An antibody Fv against a bacterial stress responsive protein

The surface this Fv covers on its target, a bacterial stress responsive protein, is mostly helical, with one short stretch of loop. Small and nonpolar side chains lie among charged ones, with arginines on one helix and glutamates on another. Nothing here is measured in a lab: the structures are predicted, and each outcome is a computed judgment of the interface.

Target sequence: MVLLKIRDDVSADGVDAVFAALARLEERIEGILSFSGGAYCSGEGLERGFTHGFCMTFTDAVARDAYLPHPEHEAVKAMVLEVLDGGLDGVVAFDYES

Starting Fv: VH: EVQLQQSGAELVKPGASVKLSCTASGFTFDYDAMHWVKQRPEQGLEWIGRILPALGIAKYDPKFQGKATITADTSSNTAYLQLSSLTSEDTAVYYCARQEPLAYWGQGTTLTVSS VL: DIVLTQSQKFMSTSVGDRVSVTCKASQNVGNELAWYQQKPGQSPKALIYSASYRYSGVPDRFTGSGSGTDFTLTISNVQSEDLAEYFCQQDYSFPYTFGGGTKLEIK

Numbering runs sequentially along each chain and follows no antibody scheme. Each mutant is built on, and compared with, the template, meaning the best design so far.

1. The swap is light-chain Y49S, at a framework position where tyrosine rests against target P69, H70 and P71. The mutant comes out behind in the prediction and has no reliable pose. Serine is probably too short to cover this proline-rich stretch as tyrosine does.

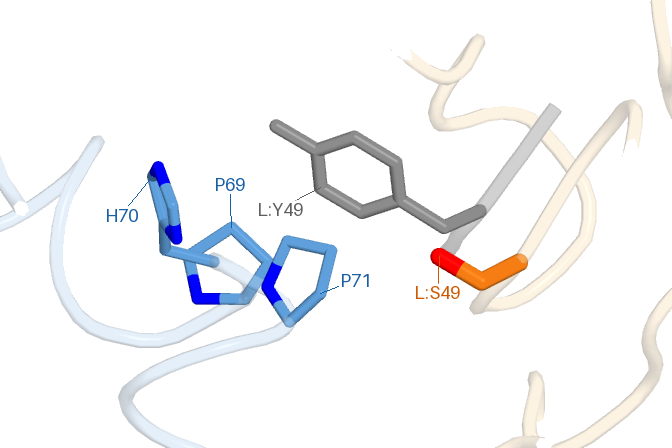
Light-chain Y49S near target P69, H70 and P71, with the old side chain in gray, the new one in orange and the target in blue. Dashes in these pictures mark polar contacts in a single prediction; only those that persist from model to model count as bonds in the text.

2. Heavy-chain Y31P replaces a CDR-H1 tyrosine that lies on target A20, A21 and R24. In the prediction it comes out behind, with no dependable placement on the target. Proline gives up the long side chain and restricts the backbone, and either could disturb how the loop meets the helix.

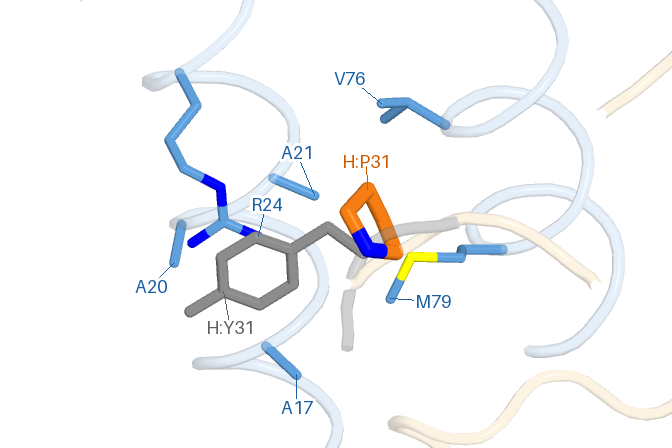
Heavy-chain Y31P with target A17, A20, A21, R24, V76 and M79.

3. In CDR-H3, heavy-chain E100 sits against target E74 and A75, and this mutant carries E100Y. It comes out behind the template, and the model settles on no clear pose. Removing an acid beside another acid sounds helpful, but the glutamate's slim, flexible shape may suit this spot better than a ring.

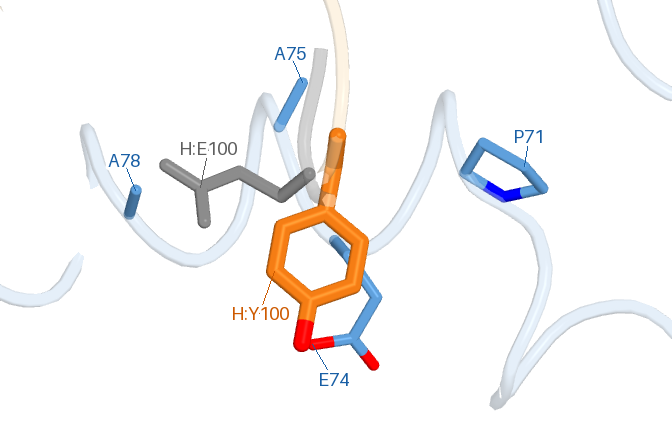
Heavy-chain E100Y beside target P71, E74, A75 and A78.

4. Three heavy-chain swaps arrive together: D30I in CDR-H1, G56R in CDR-H2 and P101S in CDR-H3. None of the old residues holds a steady contact with the target. This mutant comes out ahead in the prediction and becomes the template. Heavy-chain S101 grazes target P71, while I30 and R56 still make no lasting contact. Elsewhere, heavy-chain Y31 now reaches target A17, and heavy-chain E100 reaches target A78. The loops may have settled differently, but no single swap can be credited.

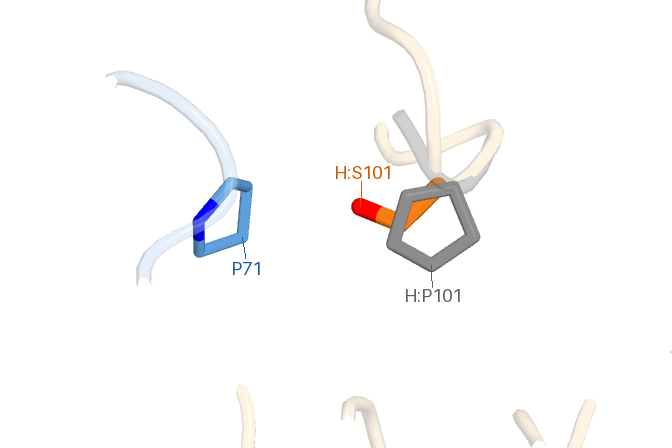
Heavy-chain P101S next to target P71.

5. Light-chain Y49F removes only the hydroxyl from the tyrosine on target P69, H70 and P71. The prediction has this mutant coming out behind, without a trustworthy pose. A ring alone is apparently not enough. The hydroxyl may matter, though the tyrosine's contacts do not show how.

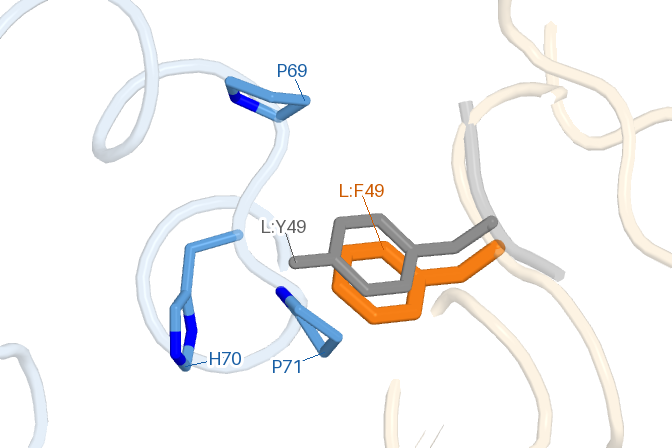
Light-chain Y49F against target P69, H70 and P71.

6. Light-chain Y49D puts a short acid in place of the same tyrosine, over target P69, H70 and P71. It comes out behind in the prediction, and its pose is uncertain. Aspartate offers little surface to the prolines, and its charge is probably costly to bury against them.

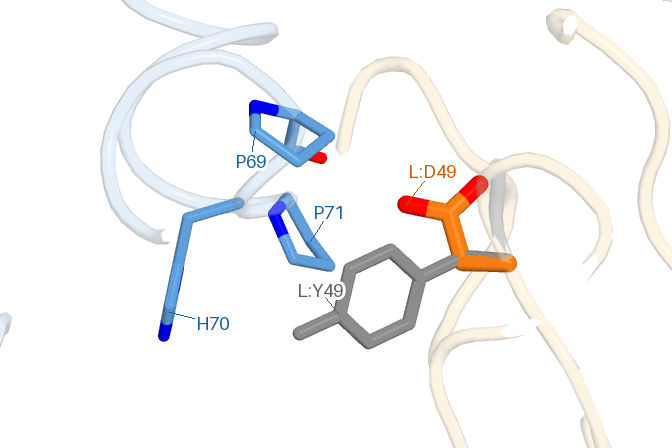
Light-chain Y49D laid onto the template's pose, with target P69, H70 and P71.

7. This mutant combines heavy-chain L55G, I57L and E100K. In CDR-H2, L55 touches target G14, M79 and V83, and I57 leans on target E82; heavy-chain E100 meets target E74, A75 and A78. The combination comes out far behind, with no convincing predicted pose. Glycine strips away a nonpolar contact and lysine reverses a charge. Either could be costly, but this mutant cannot separate the swaps.

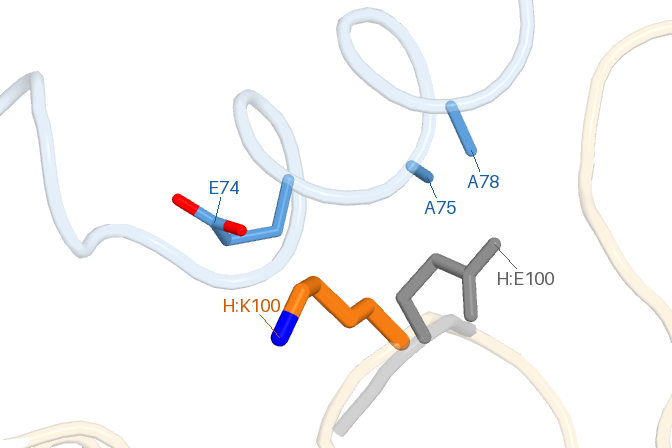
Heavy-chain E100K laid onto the template's pose, with target E74, A75 and A78.

8. Heavy-chain A33S adds a hydroxyl to a CDR-H1 residue that only brushes target A75. Coming out ahead in the prediction, the mutant becomes the template. The serine brushes A75 just as lightly, and light-chain Y49 loses its contact with target H70. These contacts do not explain the gain.

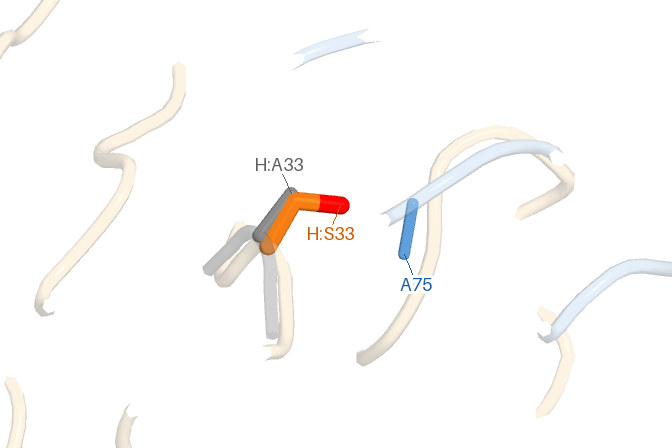
Heavy-chain A33S near target A75.

9. The swaps are heavy-chain S33R, R98Y and E100Q. S33 grazes target A75, R98 in CDR-H3 forms a salt bridge with target E72 while lying near the like-charged target R28, and E100 rests on target E74 and A78. The mutant comes out far behind in the prediction and cannot be placed with confidence. Losing the salt bridge is one plausible cause, and crowding a long arginine into a small residue's space is another.

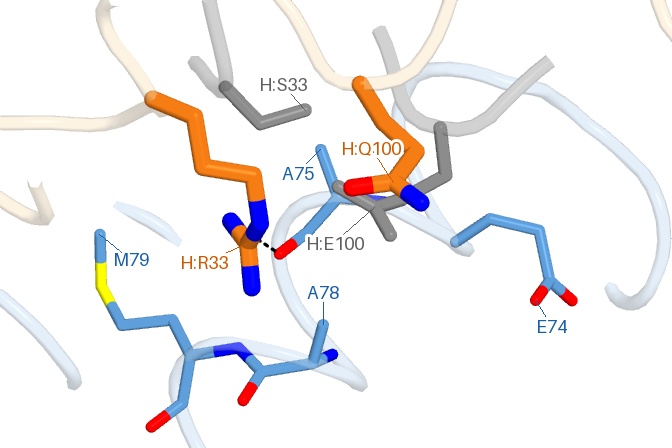
Heavy-chain E100Q and S33R with target E74, A75, A78 and M79.

10. Heavy-chain A103D in CDR-H3 is paired with light-chain D91Y in CDR-L3. Neither old residue touches the target consistently. The pair comes out ahead in the prediction and is carried forward. Light-chain Y91 just reaches target E74, while heavy-chain D103 lies near target E72, a pairing of like charges that would not normally help.

Other contacts shift too. Target R24 gains a backbone hydrogen bond with heavy-chain T28 and a salt bridge with heavy-chain D32. Heavy-chain Y31 extends to target M79, and heavy-chain E100 leaves target A78. The benefit may come through these indirect changes, with each swap's share unknown.

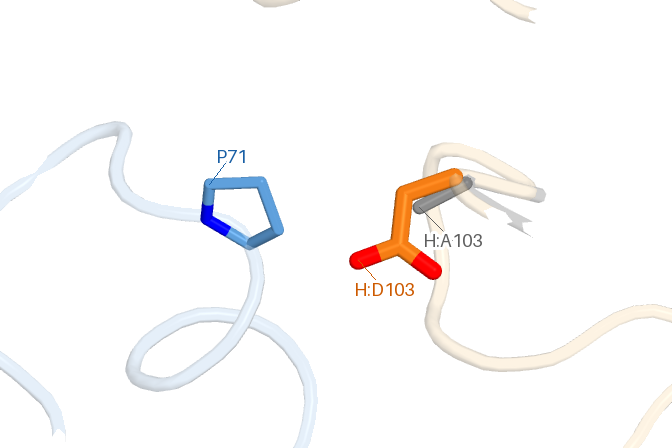
Heavy-chain A103D with target P71.

11. Heavy-chain Y31D exchanges a tyrosine that now spans target A17, A20, A21, R24 and M79. In the prediction, this mutant comes out behind. The aspartate keeps contact with A21 and R24 and forms salt bridges with target R24 and R28, but no longer covers A17, A20 or M79. Heavy-chain T28 and D32 lose their bonds to R24, while heavy-chain E100 regains target A78. In this setting, the new charge pairs seem to displace existing bonds without repaying the lost packing.

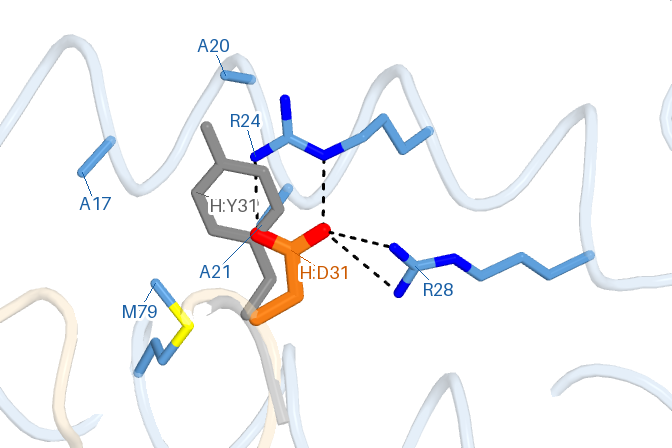
Heavy-chain Y31D among target A17, A20, A21, R24, R28 and M79.

12. Heavy-chain Y31D now comes with heavy-chain D32A and L102F. In the template, Y31 covers target A17, A20, A21, R24 and M79, and D32 bridges to target R24 and R28 while sitting near the acidic target E72. L102, in CDR-H3, has no steady contact. The mutant comes out ahead in the prediction and takes over as the template.

Heavy-chain D31 lies against target A21, R24 and R28 and forms salt bridges with both arginines. Heavy-chain A32 grazes target A75, and heavy-chain F102 makes no stable contact. Heavy-chain T28 trades its backbone bond with R24 for a hydrogen bond to R28. Heavy-chain R98 is no longer close to R28, and light-chain E32 loses a salt bridge with target K77.

Since Y31D alone comes out behind, D32A, L102F or both must make the difference. One likely reading is that a single acid serves the arginines better than adjacent acids that compete for them and repel each other.

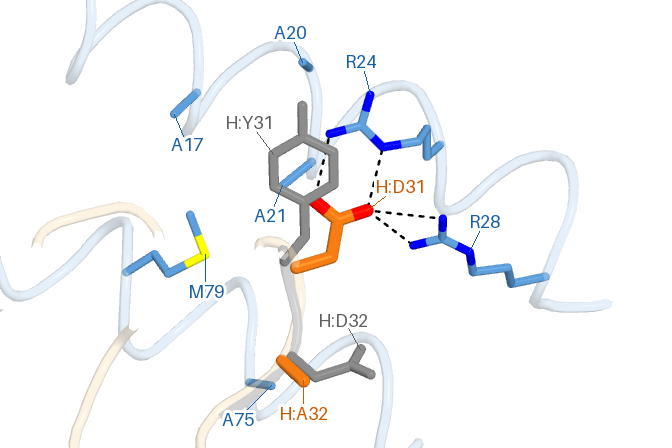
Heavy-chain Y31D and D32A with target A17, A20, A21, R24, R28, A75 and M79.

13. Heavy-chain D31H, L52Y and R98F are made together. D31 pairs with target R24 and R28, L52 in CDR-H2 lies on target A78, M79 and E82, and R98 pairs with target E72. The prediction puts this mutant far behind and gives it no firm pose. It removes charge partners for both helices and adds bulk at a packed position, any of which could contribute.

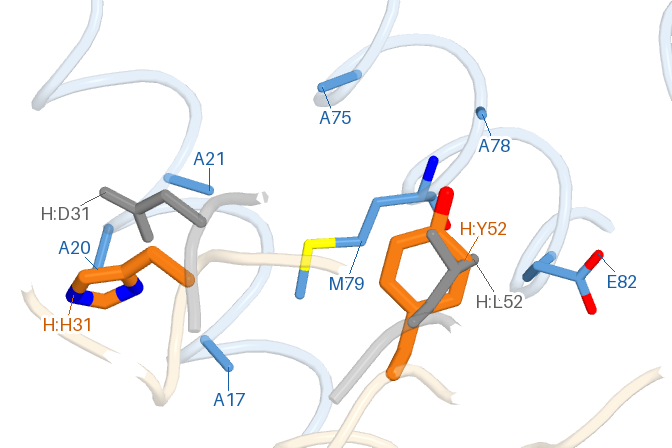
Heavy-chain D31H and L52Y with target A17, A20, A21, A75, A78, M79 and E82.

14. This mutant carries heavy-chain T28M and R50Y with light-chain Y49L. Heavy-chain T28 hydrogen-bonds to target R28, heavy-chain R50 in CDR-H2 forms a salt bridge with target E82, and light-chain Y49 covers target P69 and P71. Together the swaps come out far behind in the prediction.

Heavy-chain M28 now leans on target R24, heavy-chain Y50 offers E82 only a hydrogen bond, and light-chain L49 keeps P71 alone. Heavy-chain D31 also loses its bridge to target R28, and light-chain Y55 slips off P71. Heavy-chain A54, Q99 and E100 pick up packing on target M79, A75 and A78 respectively, but this apparently cannot offset the lost salt bridges and thinner cover over the prolines.

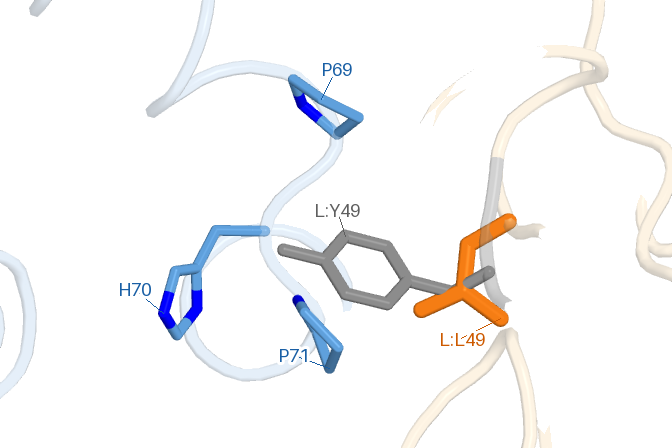
Light-chain Y49L beside target P69, H70 and P71.

15. Heavy-chain A54V enlarges a CDR-H2 residue that skims target A17 and M79, and light-chain Y55R replaces a CDR-L2 tyrosine resting on target P71. This pair comes out behind in the prediction. The valine packs against A17 and M79, but neighboring heavy-chain L55 loses target G14, and the new arginine finds no steady partner. Losing the ring on P71 may be the cost, though the valine could share the blame.

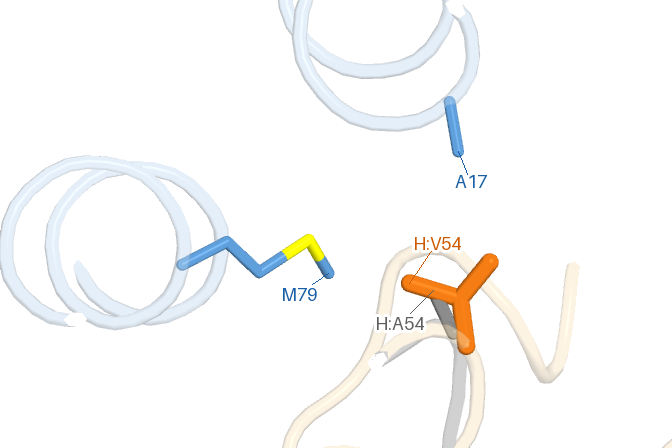
Heavy-chain A54V with target A17 and M79.

16. Heavy-chain I57L reshapes the side chain that leans on target E82. The mutant comes out about level in the prediction, so the template stays. Leucine keeps the contact, while heavy-chain A54 gains packing on target M79 and heavy-chain K59 on E82. Either branched shape seems acceptable, which suggests that L55G, E100K or both drive the loss in mutant 7.

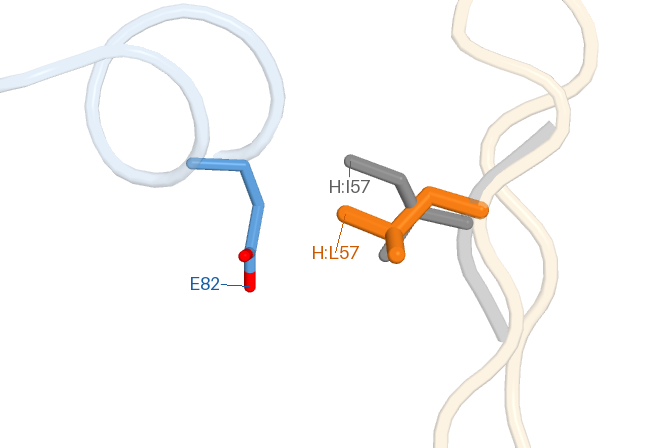
Heavy-chain I57L against target E82.

The best design overall is mutant 12, which comes out far ahead of the starting Fv and has a confidently predicted interface. It carries heavy-chain D30I, Y31D, D32A, A33S, G56R, P101S, L102F and A103D, plus light-chain D91Y.

Final Fv: VH: EVQLQQSGAELVKPGASVKLSCTASGFTFIDASMHWVKQRPEQGLEWIGRILPALRIAKYDPKFQGKATITADTSSNTAYLQLSSLTSEDTAVYYCARQESFDYWGQGTTLTVSS VL: DIVLTQSQKFMSTSVGDRVSVTCKASQNVGNELAWYQQKPGQSPKALIYSASYRYSGVPDRFTGSGSGTDFTLTISNVQSEDLAEYFCQQYYSFPYTFGGGTKLEIK

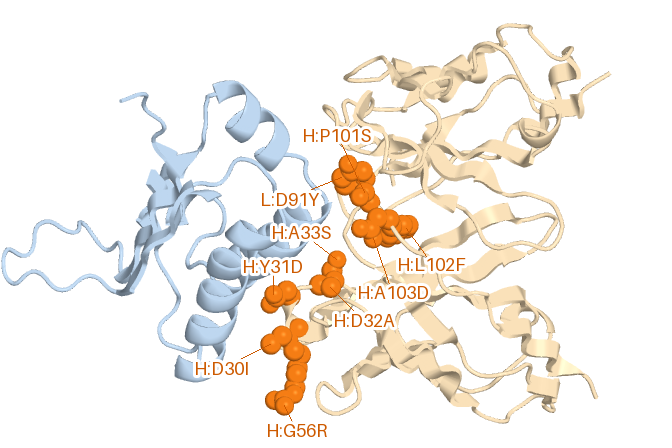
The final complex, with the target in pale blue, the Fv in pale orange and the side chains that differ from the start as orange spheres.

For this target, the predictions favor matching each charged patch with its opposite. Target R24 and R28 take an acid at heavy-chain 31, supported by heavy-chain T28, though that acid is favored only alongside heavy-chain A32 and F102. Target E72 is met by heavy-chain R98 and Q99, and target E82 by heavy-chain R50 and K59. Mutants that replace either of these heavy-chain arginines come out far behind, although always with other swaps present.

Between the charges, the predictions favor nonpolar cover. Heavy-chain L52 and L55 lie over target G14, A78, M79 and V83, with isoleucine or leucine at heavy-chain 57. Target P69 and P71 are covered by light-chain tyrosines Y49, Y53 and Y55, and at light-chain 49 even phenylalanine falls short.

The predictions argue against replacing light-chain Y49 or heavy-chain E100, against proline at heavy-chain 31, and against acids at both heavy-chain 31 and 32. They lean toward a small residue at heavy-chain 33, with serine ahead of alanine. They also reward several mutants whose swaps barely reach the target, so the residues that shape the loops deserve attention along with those that make the contacts.